# Nanobody mutations against a bacterial FHA domain-containing protein

Target, an FHA domain-containing protein: MGAIQVLSGAAAGRTLDLNKDLTTIGKSGGDVAVVTRRPGGYYLTPVEGKPPMLNGRPMDAQAQPLCDHDIVEMAGVRLEFYLKA

Starting nanobody, numbered sequentially along the chain: QVQLQESGGGLVQAGGSLRLSCAASGRTSSLGAMGWFRQAPGKEREFVATIELNSGSAYYTDSVKGRFTISRDNAKNTVYLQMNSLKPDDTAVYYCAASPVIPLDYEKASSYDYWGQGTQVTVSS

This is the structural model for those sequences.
């Protein structure tokens, strides 16, 4: 089971369980991405606005696999993806 | 596309309770989160609480933790704010807000697309 923890901003410490096949996150009308749960793991896909940074590198428009402890930056906040036991 | 209607505001003595309701109508199936903001005269609109509609996870500003509870009834497309142990500082117009995504910065009013007209809550000392 994957999850995201917010690392910065007023929401720092918040966790979001990725318990659906598709979870849309971000700021409506601004920067939006979707996390998809697939048999081989979790994937991050930019949807609108500025693409996220994944581990310090800008994403292009294509889905990227998320690995345990990956750092995502988008919509003005830093996030950590992690796998739960 | 989505309309929000608040109800349940009023006048109450300090230490009392009120329950606010916010009914969503229109294209509600795509909503990711709903919440409450409040604005006292001469002050900025401030975050109170939000709930993720898929998971039921709730988040609160520090000043209301332990006193306010946000909850949802997805069958009725309605969110509630149970406000207990009310203080004069809780006096404000309370606004329902909704977003089609799960906001990463849920305390910012700009993270929410849809807003109600507001309901007045007045807490007398």
């Amino acid at each position: 089971m994957g999850a995201i923890q917010v690392l910065s901003g007023a929401a720092a410490g918040r966790t979001l369980d990725l318990n659906k096949d598709l979870t849309t996150i971000g700021k409506s009308g601004g920067d939006v991405a979707v996390v998809t749960r697939r048999p081989g793991g979790y994937y991050l896909t930019p949807v609108e606005g500025k693409p996220p940074m994944l581990n310090g590198r800008p994403m292009d428009a294509q889905a990227q696999p998320l690995c345990d402890h990956d750092i995502v930056e988008m919509a003005g906040v830093r996030l950590e993806f992690y796998l739960k036991a | 596309q989505v309309q929000l209607q608040e109800s349940g505001g009023g006048l109450v003595q300090a230490g009392g309770s009120l329950r606010l309701s916010c009914a969503a109508s229109g294209r509600t199936s795509s909503l990711g989160a709903m919440g409450w903001f409040r604005q006292a005269p001469g002050k900025e609109r401030e975050f109170v609480a939000t709930i993720e509609l898929n998971s039921g996870s709730a988040y609160y500003t520090d000043s209301v933790k332990g006193r306010f509870t946000i909850s949802r009834d997805n069958a009725k497309n309605t969110v509630y704010l149970q406000m207990n142990s009310l203080k004069p500082d809780d006096t404000a117009v309370y606004y329902c807000a909704a977003s089609p995504v799960i906001p990463l910065d849920y305390e910012k009013a700009s993270s929410y697309d849809y807003w109600g007209q507001g309901t007045q809550v007045t807490v007398s000392s």

All structures and binding outcomes here are computed predictions, not measurements.

## L104V

L104V is predicted to make the binder bind the target worse. In CDR3, Leu104 packs against target Gly26, Met74, Val77 and Leu79 and shares a backbone hydrogen bond with Gly26. The mutant cannot be placed reliably, but valine may be too short to fill this hydrophobic patch. The starting design remains the running best.

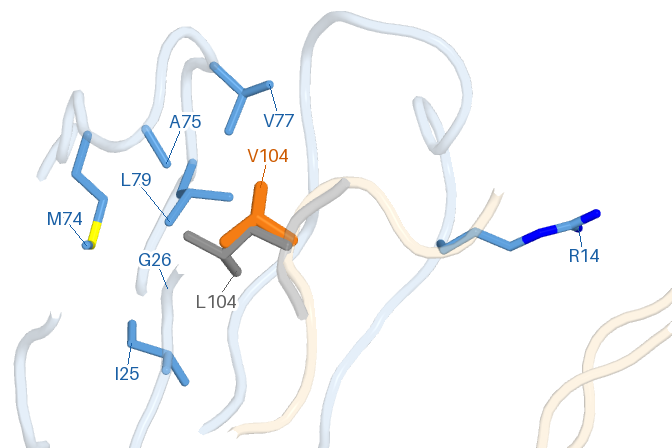
L104V near target Gly26, Met74, Val77 and Leu79, with the old side chain gray, the new one orange and target residues blue. These views use one predicted model apiece and draw its polar contacts as dashes; some don't hold up in repeat predictions, and the text doesn't count them.

## P100S, V101I and Y106R

The P100S, V101I and Y106R design, set against the running best, is a weaker predicted binder and is dropped. In CDR3, Pro100 rests on target Ser28, Val101 on target Thr24, Lys27 and Ser28, and Tyr106 on target Ala11 and Arg14. The new contacts are uncertain. Serine could loosen the loop, or the added arginine could repel Arg14.

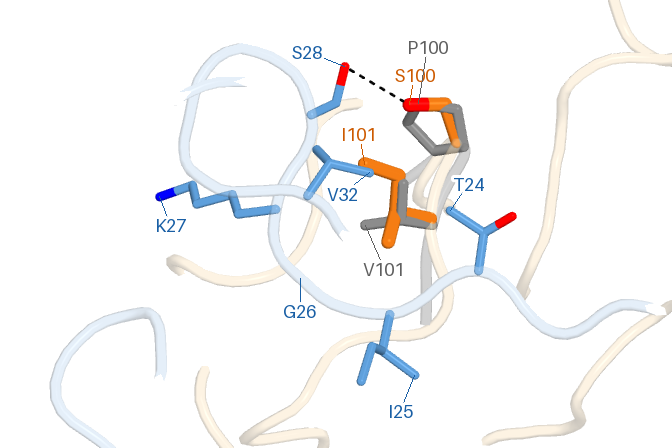
V101I and P100S beside target Thr24, Lys27 and Ser28.

## S55T

Under S55T, interaction with the target is expected to be essentially unaffected. Ser55 in CDR2 only grazes target Asn19, and threonine brushes both Asp17 and Asn19. An extra methyl group seems to matter little at this edge, and the running best keeps serine.

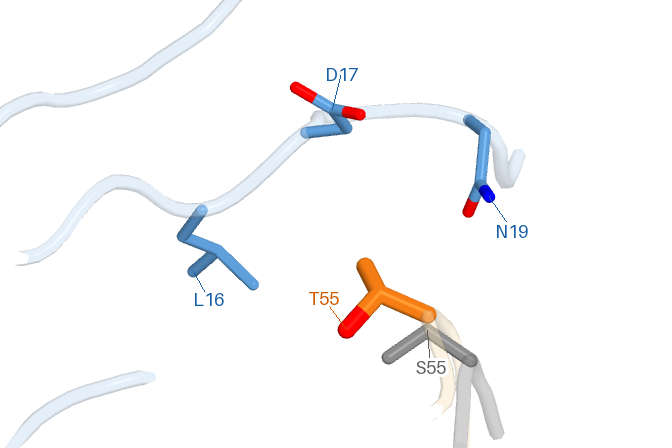
S55T near target Leu16, Asp17 and Asn19.

## P100G

For P100G, the computed result is a loss of binding relative to the running best. Binder Pro100 lies against target Ser28, while the glycine design has no dependable pose. Trading a rigid ring for the most flexible residue may leave CDR3 less ready to bind, and proline stays.

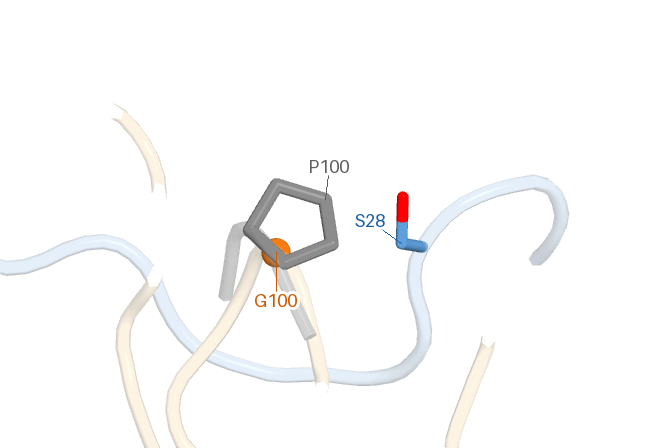
P100G beside target Ser28.

## N54D and D105N

Together, N54D and D105N are predicted to make the nanobody bind better. In CDR2, Asp54 keeps asparagine's packing against target Lys20 and adds a salt bridge to it. In CDR3, Asn105 hydrogen-bonds to the backbone of target Ala75, where aspartate had no lasting contact. Binder Tyr59 loses its hydrogen bond to the target Thr15 backbone. Either new contact could explain the gain, and both mutations enter the running best.

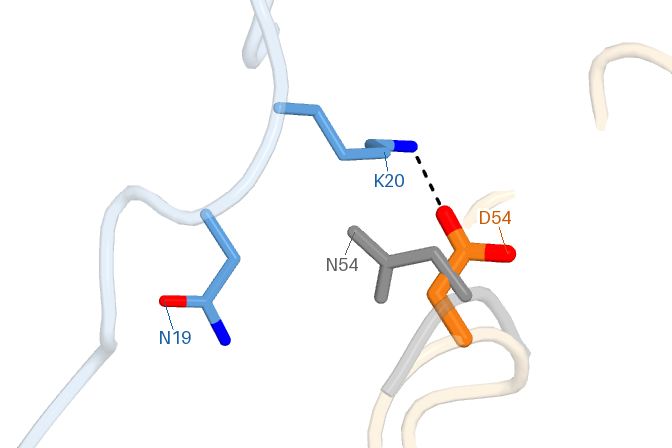
N54D beside target Asn19 and Lys20.

## E52Y

The E52Y design is modelled as a far weaker binder than the running best. Glu52 in CDR2 forms a salt bridge with target Arg14. The mutant's placement is unclear, but a bulky, neutral tyrosine cannot supply that charge pairing, which probably accounts for the loss. Glutamate is retained.

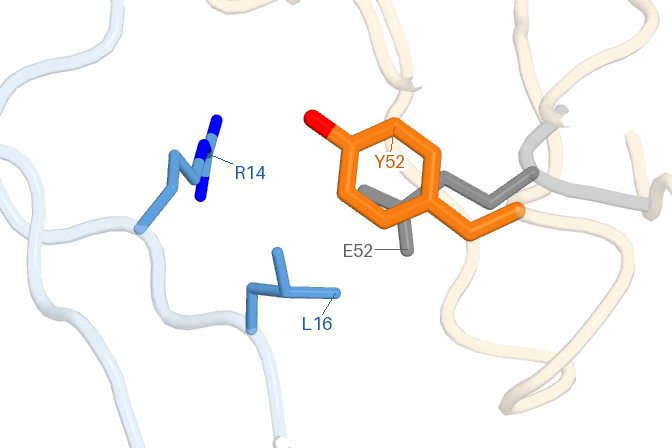
E52Y near target Arg14 and Leu16.

## P103G and N105Y

Under P103G and N105Y, interaction is expected to be strongly disfavoured, and neither is kept. The backbone of binder Pro103 hydrogen-bonds to target Arg14, and binder Asn105 to the target Ala75 backbone. With no trustworthy new pose, a floppier CDR3 and crowding by tyrosine both remain possible causes.

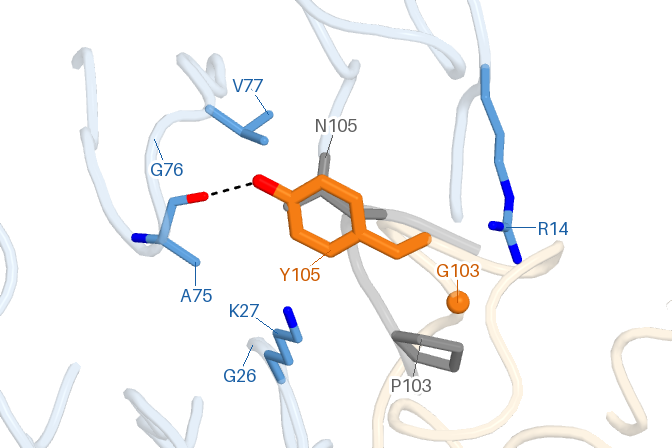
N105Y and P103G near target Arg14, Gly26 and Ala75.

## I102T and L104N

For I102T with L104N, predicted binding falls far below the running best, which stands. Binder Ile102 packs against target Leu16 and pairs its backbone with Thr24 and Gly26. Binder Leu104 covers target Ile25, Gly26, Met74 and Leu79. The new arrangement is unresolved, though burying two polar side chains against this largely nonpolar surface is likely to be costly.

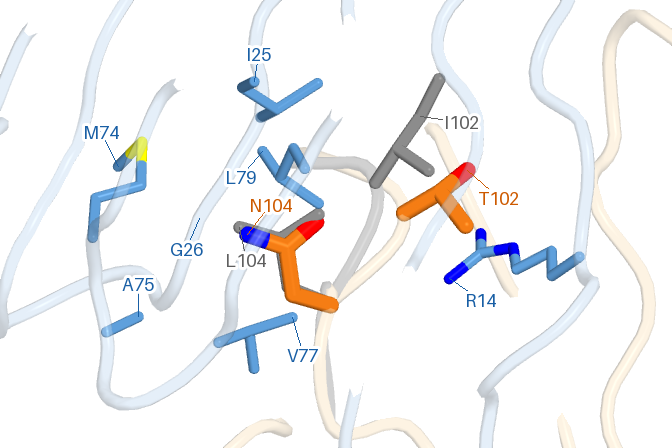
L104N and I102T, laid onto the earlier design's pose, near target Ile25, Gly26, Met74 and Leu79.

## Y59R and S110D

Y59R and S110D are predicted to make binding far worse, and the pair is set aside. Tyr59 in CDR2 leans on target Arg14, while Ser110 in CDR3 only skims target Lys27. Placing one arginine against another could cause repulsion, but the mutant's pose is uncertain and this design does not separate the two mutations.

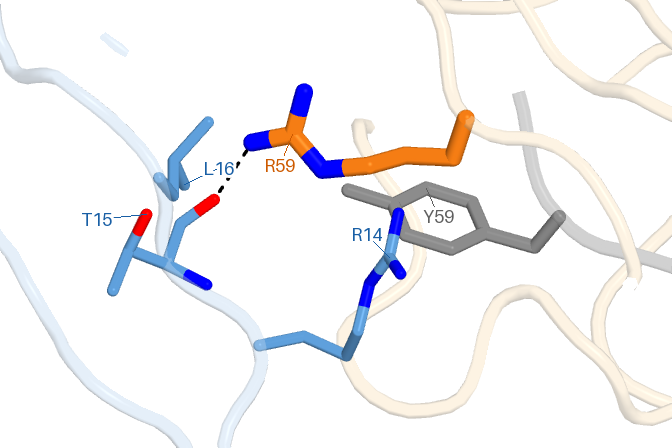
Y59R beside target Arg14, Thr15 and Leu16.

## E52Y, I102H and S111A

The E52Y, I102H and S111A design is a far weaker predicted binder and is discarded. Beforehand, binder Glu52 pairs with target Arg14, Ile102 sits on target Leu16, and Ser111 hardly reaches target Lys27. No clear pose emerges afterwards. E52Y alone already causes a large loss, so little can be inferred about the other two.

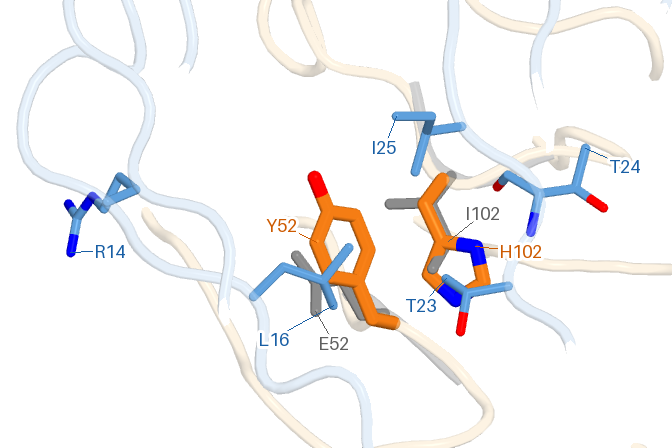
I102H and E52Y near target Arg14, Leu16 and Thr24.

## I102T and N105G

With I102T and N105G, interaction is expected to be disfavoured, leaving the running best unchanged. Threonine offers less hydrophobic surface to target Leu16 than binder Ile102 does, and glycine lacks the amide with which binder Asn105 may hold the target Ala75 backbone. Either could matter, though the new contacts cannot be read reliably.

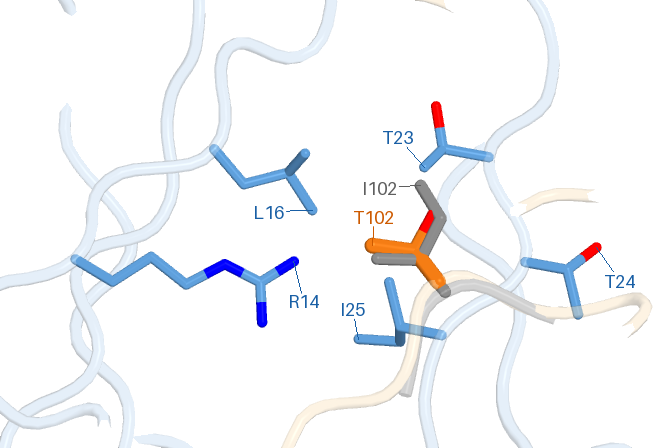
I102T near target Leu16, Thr24 and Ile25.

## E107S

For E107S, the modelled result is weaker binding than the running best, so glutamate stays. Glu107 in CDR3 packs against target Ala10, and the serine design has no settled placement. The shorter side chain may lose that packing, but this small contact does not clearly explain the result.

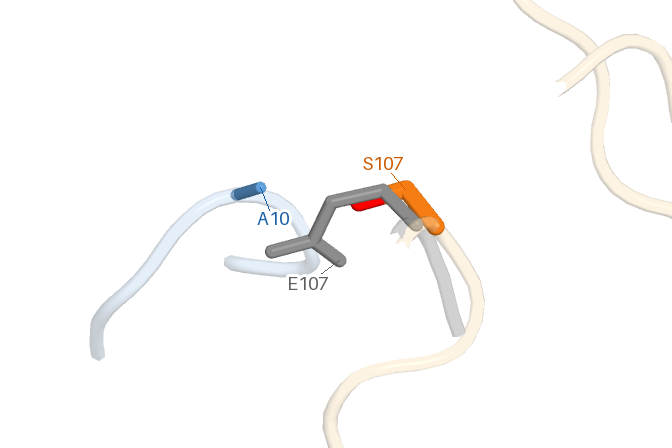
E107S beside target Ala10.

## I102F

I102F is predicted to make the nanobody bind worse and is not kept. Binder Ile102 meets target Leu16 while its backbone bonds to Thr24 and Gly26. Phenylalanine is also hydrophobic, so shape seems to matter here. Its ring might hinder the backbone pairing, although no reliable pose shows this.

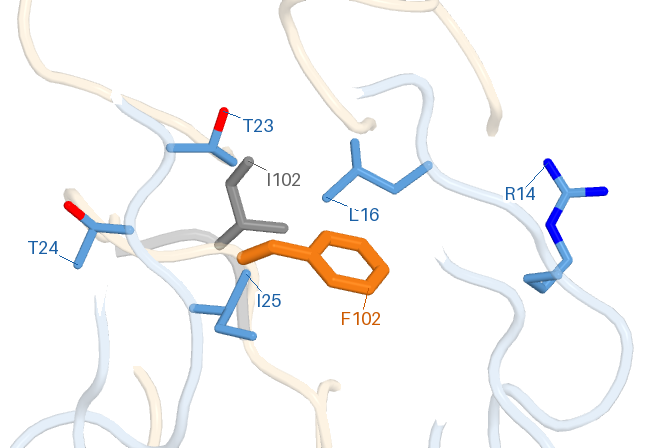
I102F near target Leu16, Thr23 and Thr24.

## I102H, P103I and N105L

Set against the running best, the I102H, P103I and N105L design is a far weaker computed binder and goes no further. The original CDR3 residues contact target Leu16, Arg14 and Ala75, respectively, and where their replacements sit is unclear. A polar ring, a missing proline and a lost amide could each contribute.

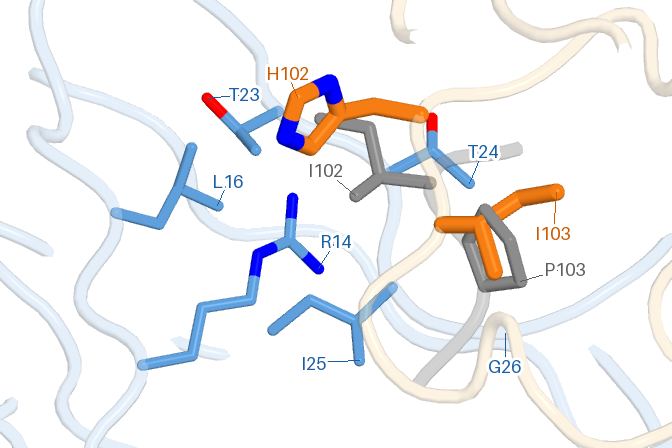
I102H and P103I near target Arg14, Leu16, Thr24 and Gly26.

## Y106P

Under Y106P, interaction with the target is expected to be strongly favoured. Pro106 in CDR3 packs against target Ala11 and Arg14, just as tyrosine does. The additions appear at binder Tyr59, which now hydrogen-bonds to the target Ala10 backbone and packs against Ala11. The compact proline may make room for Tyr59 while stiffening CDR3. Y106P joins the running best.

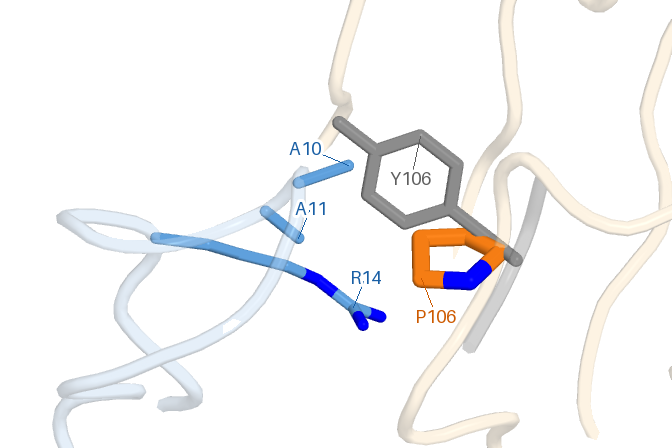
Y106P beside target Ala10, Ala11 and Arg14.

## L104F

For L104F, the prediction is a large loss of binding relative to the running best. Binder Leu104 nestles among target Ile25, Gly26, Met74, Val77 and Leu79, whereas the mutant finds no convincing pose. Since the smaller valine also loses, this patch appears to select for size and shape as well as hydrophobicity. Leucine stays.

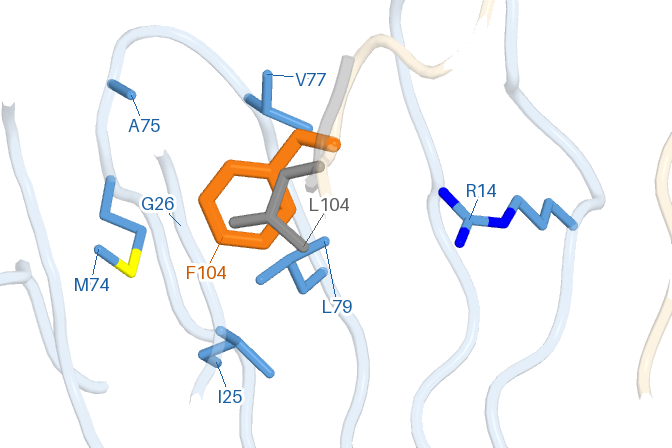
L104F among target Ile25, Gly26, Met74, Val77 and Leu79.

## Y59G, P103D and P106Q

Y59G, P103D and P106Q are predicted to make binding far worse, and none is carried forward. All three original binder residues contact target Arg14, and Tyr59 and Pro106 also cover target Ala11. The new geometry is uncertain, but removing an aromatic ring and two prolines plausibly sacrifices both packing and loop rigidity.

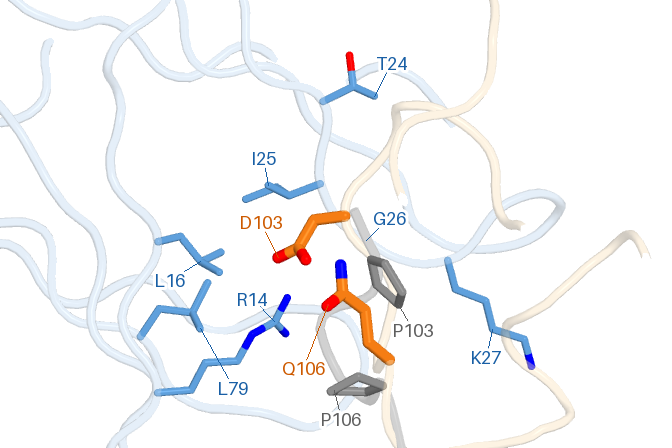
P103D and P106Q, laid onto the earlier design's pose, near target Arg14, Leu16 and Gly26.

## Y59M, V101L and S110Q

The Y59M, V101L and S110Q design is modelled as a weaker binder, so the running best holds. Binder Met59 packs against target Ala10, Ala11 and Arg14 but lacks tyrosine's hydrogen bond. Leu101 extends valine's contacts to target Gly26 and Val32, and Gln110, like serine, only grazes target Lys27.

Elsewhere, target Arg14 gains packing from binder Glu52 and a hydrogen bond with the binder Ser57 backbone. However, binder Pro100 leaves target Ser28, and the backbones of Pro103 and Leu104 lose their bonds to target Arg14 and Gly26, respectively. Unseating CDR3 may outweigh the added contacts, though no single mutation can be blamed.

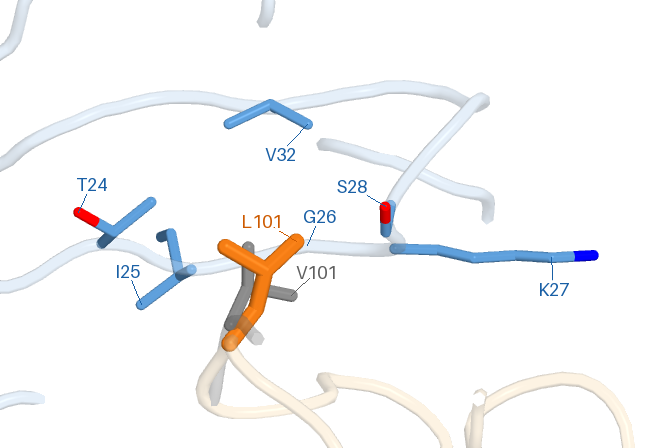
V101L near target Thr24, Gly26, Lys27, Ser28 and Val32.

## M34V, S57G and S110D

Under M34V, S57G and S110D, interaction is expected to be strongly favoured, and all three enter the running best. Binder Asp110 turns serine's glancing contact with target Lys27 into a salt bridge. Position 34 in CDR1 has no persistent target contact before or after, and Gly57 in CDR2 gives up a faint touch on target Asp17. Binder Leu104 also gains packing against target Ala75.

The salt bridge is the most visible explanation, but the other mutations may help the loops settle. S110D is never tested alone, and it fares poorly when paired with Y59R.

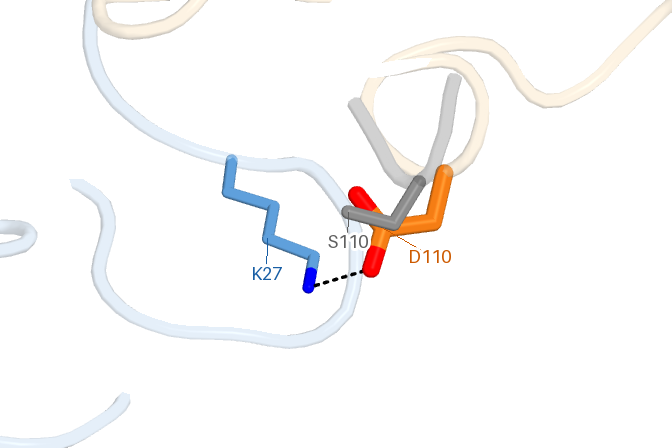
S110D beside target Lys27.

## The final design and what the target wants

The best design overall carries M34V, N54D, S57G, D105N, Y106P and S110D. It is predicted to bind far better than the start, with a confidently modelled interface.

Final sequence: QVQLQESGGGLVQAGGSLRLSCAASGRTSSLGAVGWFRQAPGKEREFVATIELDSGGAYYTDSVKGRFTISRDNAKNTVYLQMNSLKPDDTAVYYCAASPVIPLNPEKADSYDYWGQGTQVTVSS

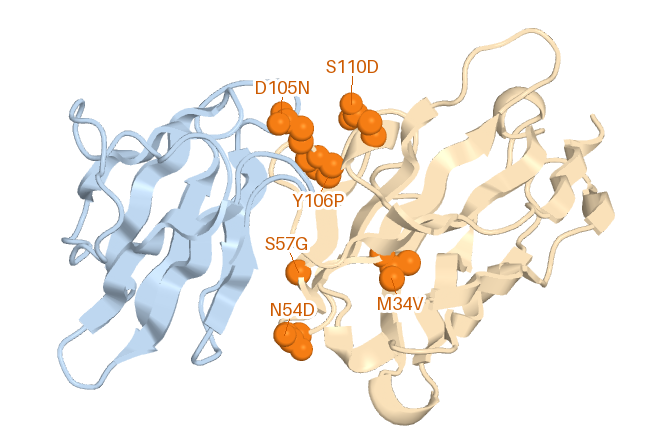
The final complex, with the target pale blue, the binder pale orange and side chains that differ from the start as orange spheres.

The predictions favour a CDR3 whose backbone pairs with target Thr24 and Gly26, anchored by aliphatic side chains: Ile102 on target Leu16, and Leu104 in the patch around target Met74, Val77 and Leu79. They favour proline at binder positions 100 and 106, and Glu107 over serine. Binder Val101, Pro103 and Asn105 also appear well suited, though they change only in combinations.

Around this core, the predictions favour acidic binder residues facing the target's basic ones: Glu52 with Arg14, Asp54 with Lys20 and Asp110 with Lys27. Only the first pairing is probed alone. Binder Tyr59 supplies both packing and a hydrogen bond near target Ala10 and Ala11.

They disfavour aromatic rings at binder positions 52, 102 and 104 and a shorter side chain at 104. Combinations that make the hydrophobic anchors polar or place arginine beside target Arg14 also lose predicted binding.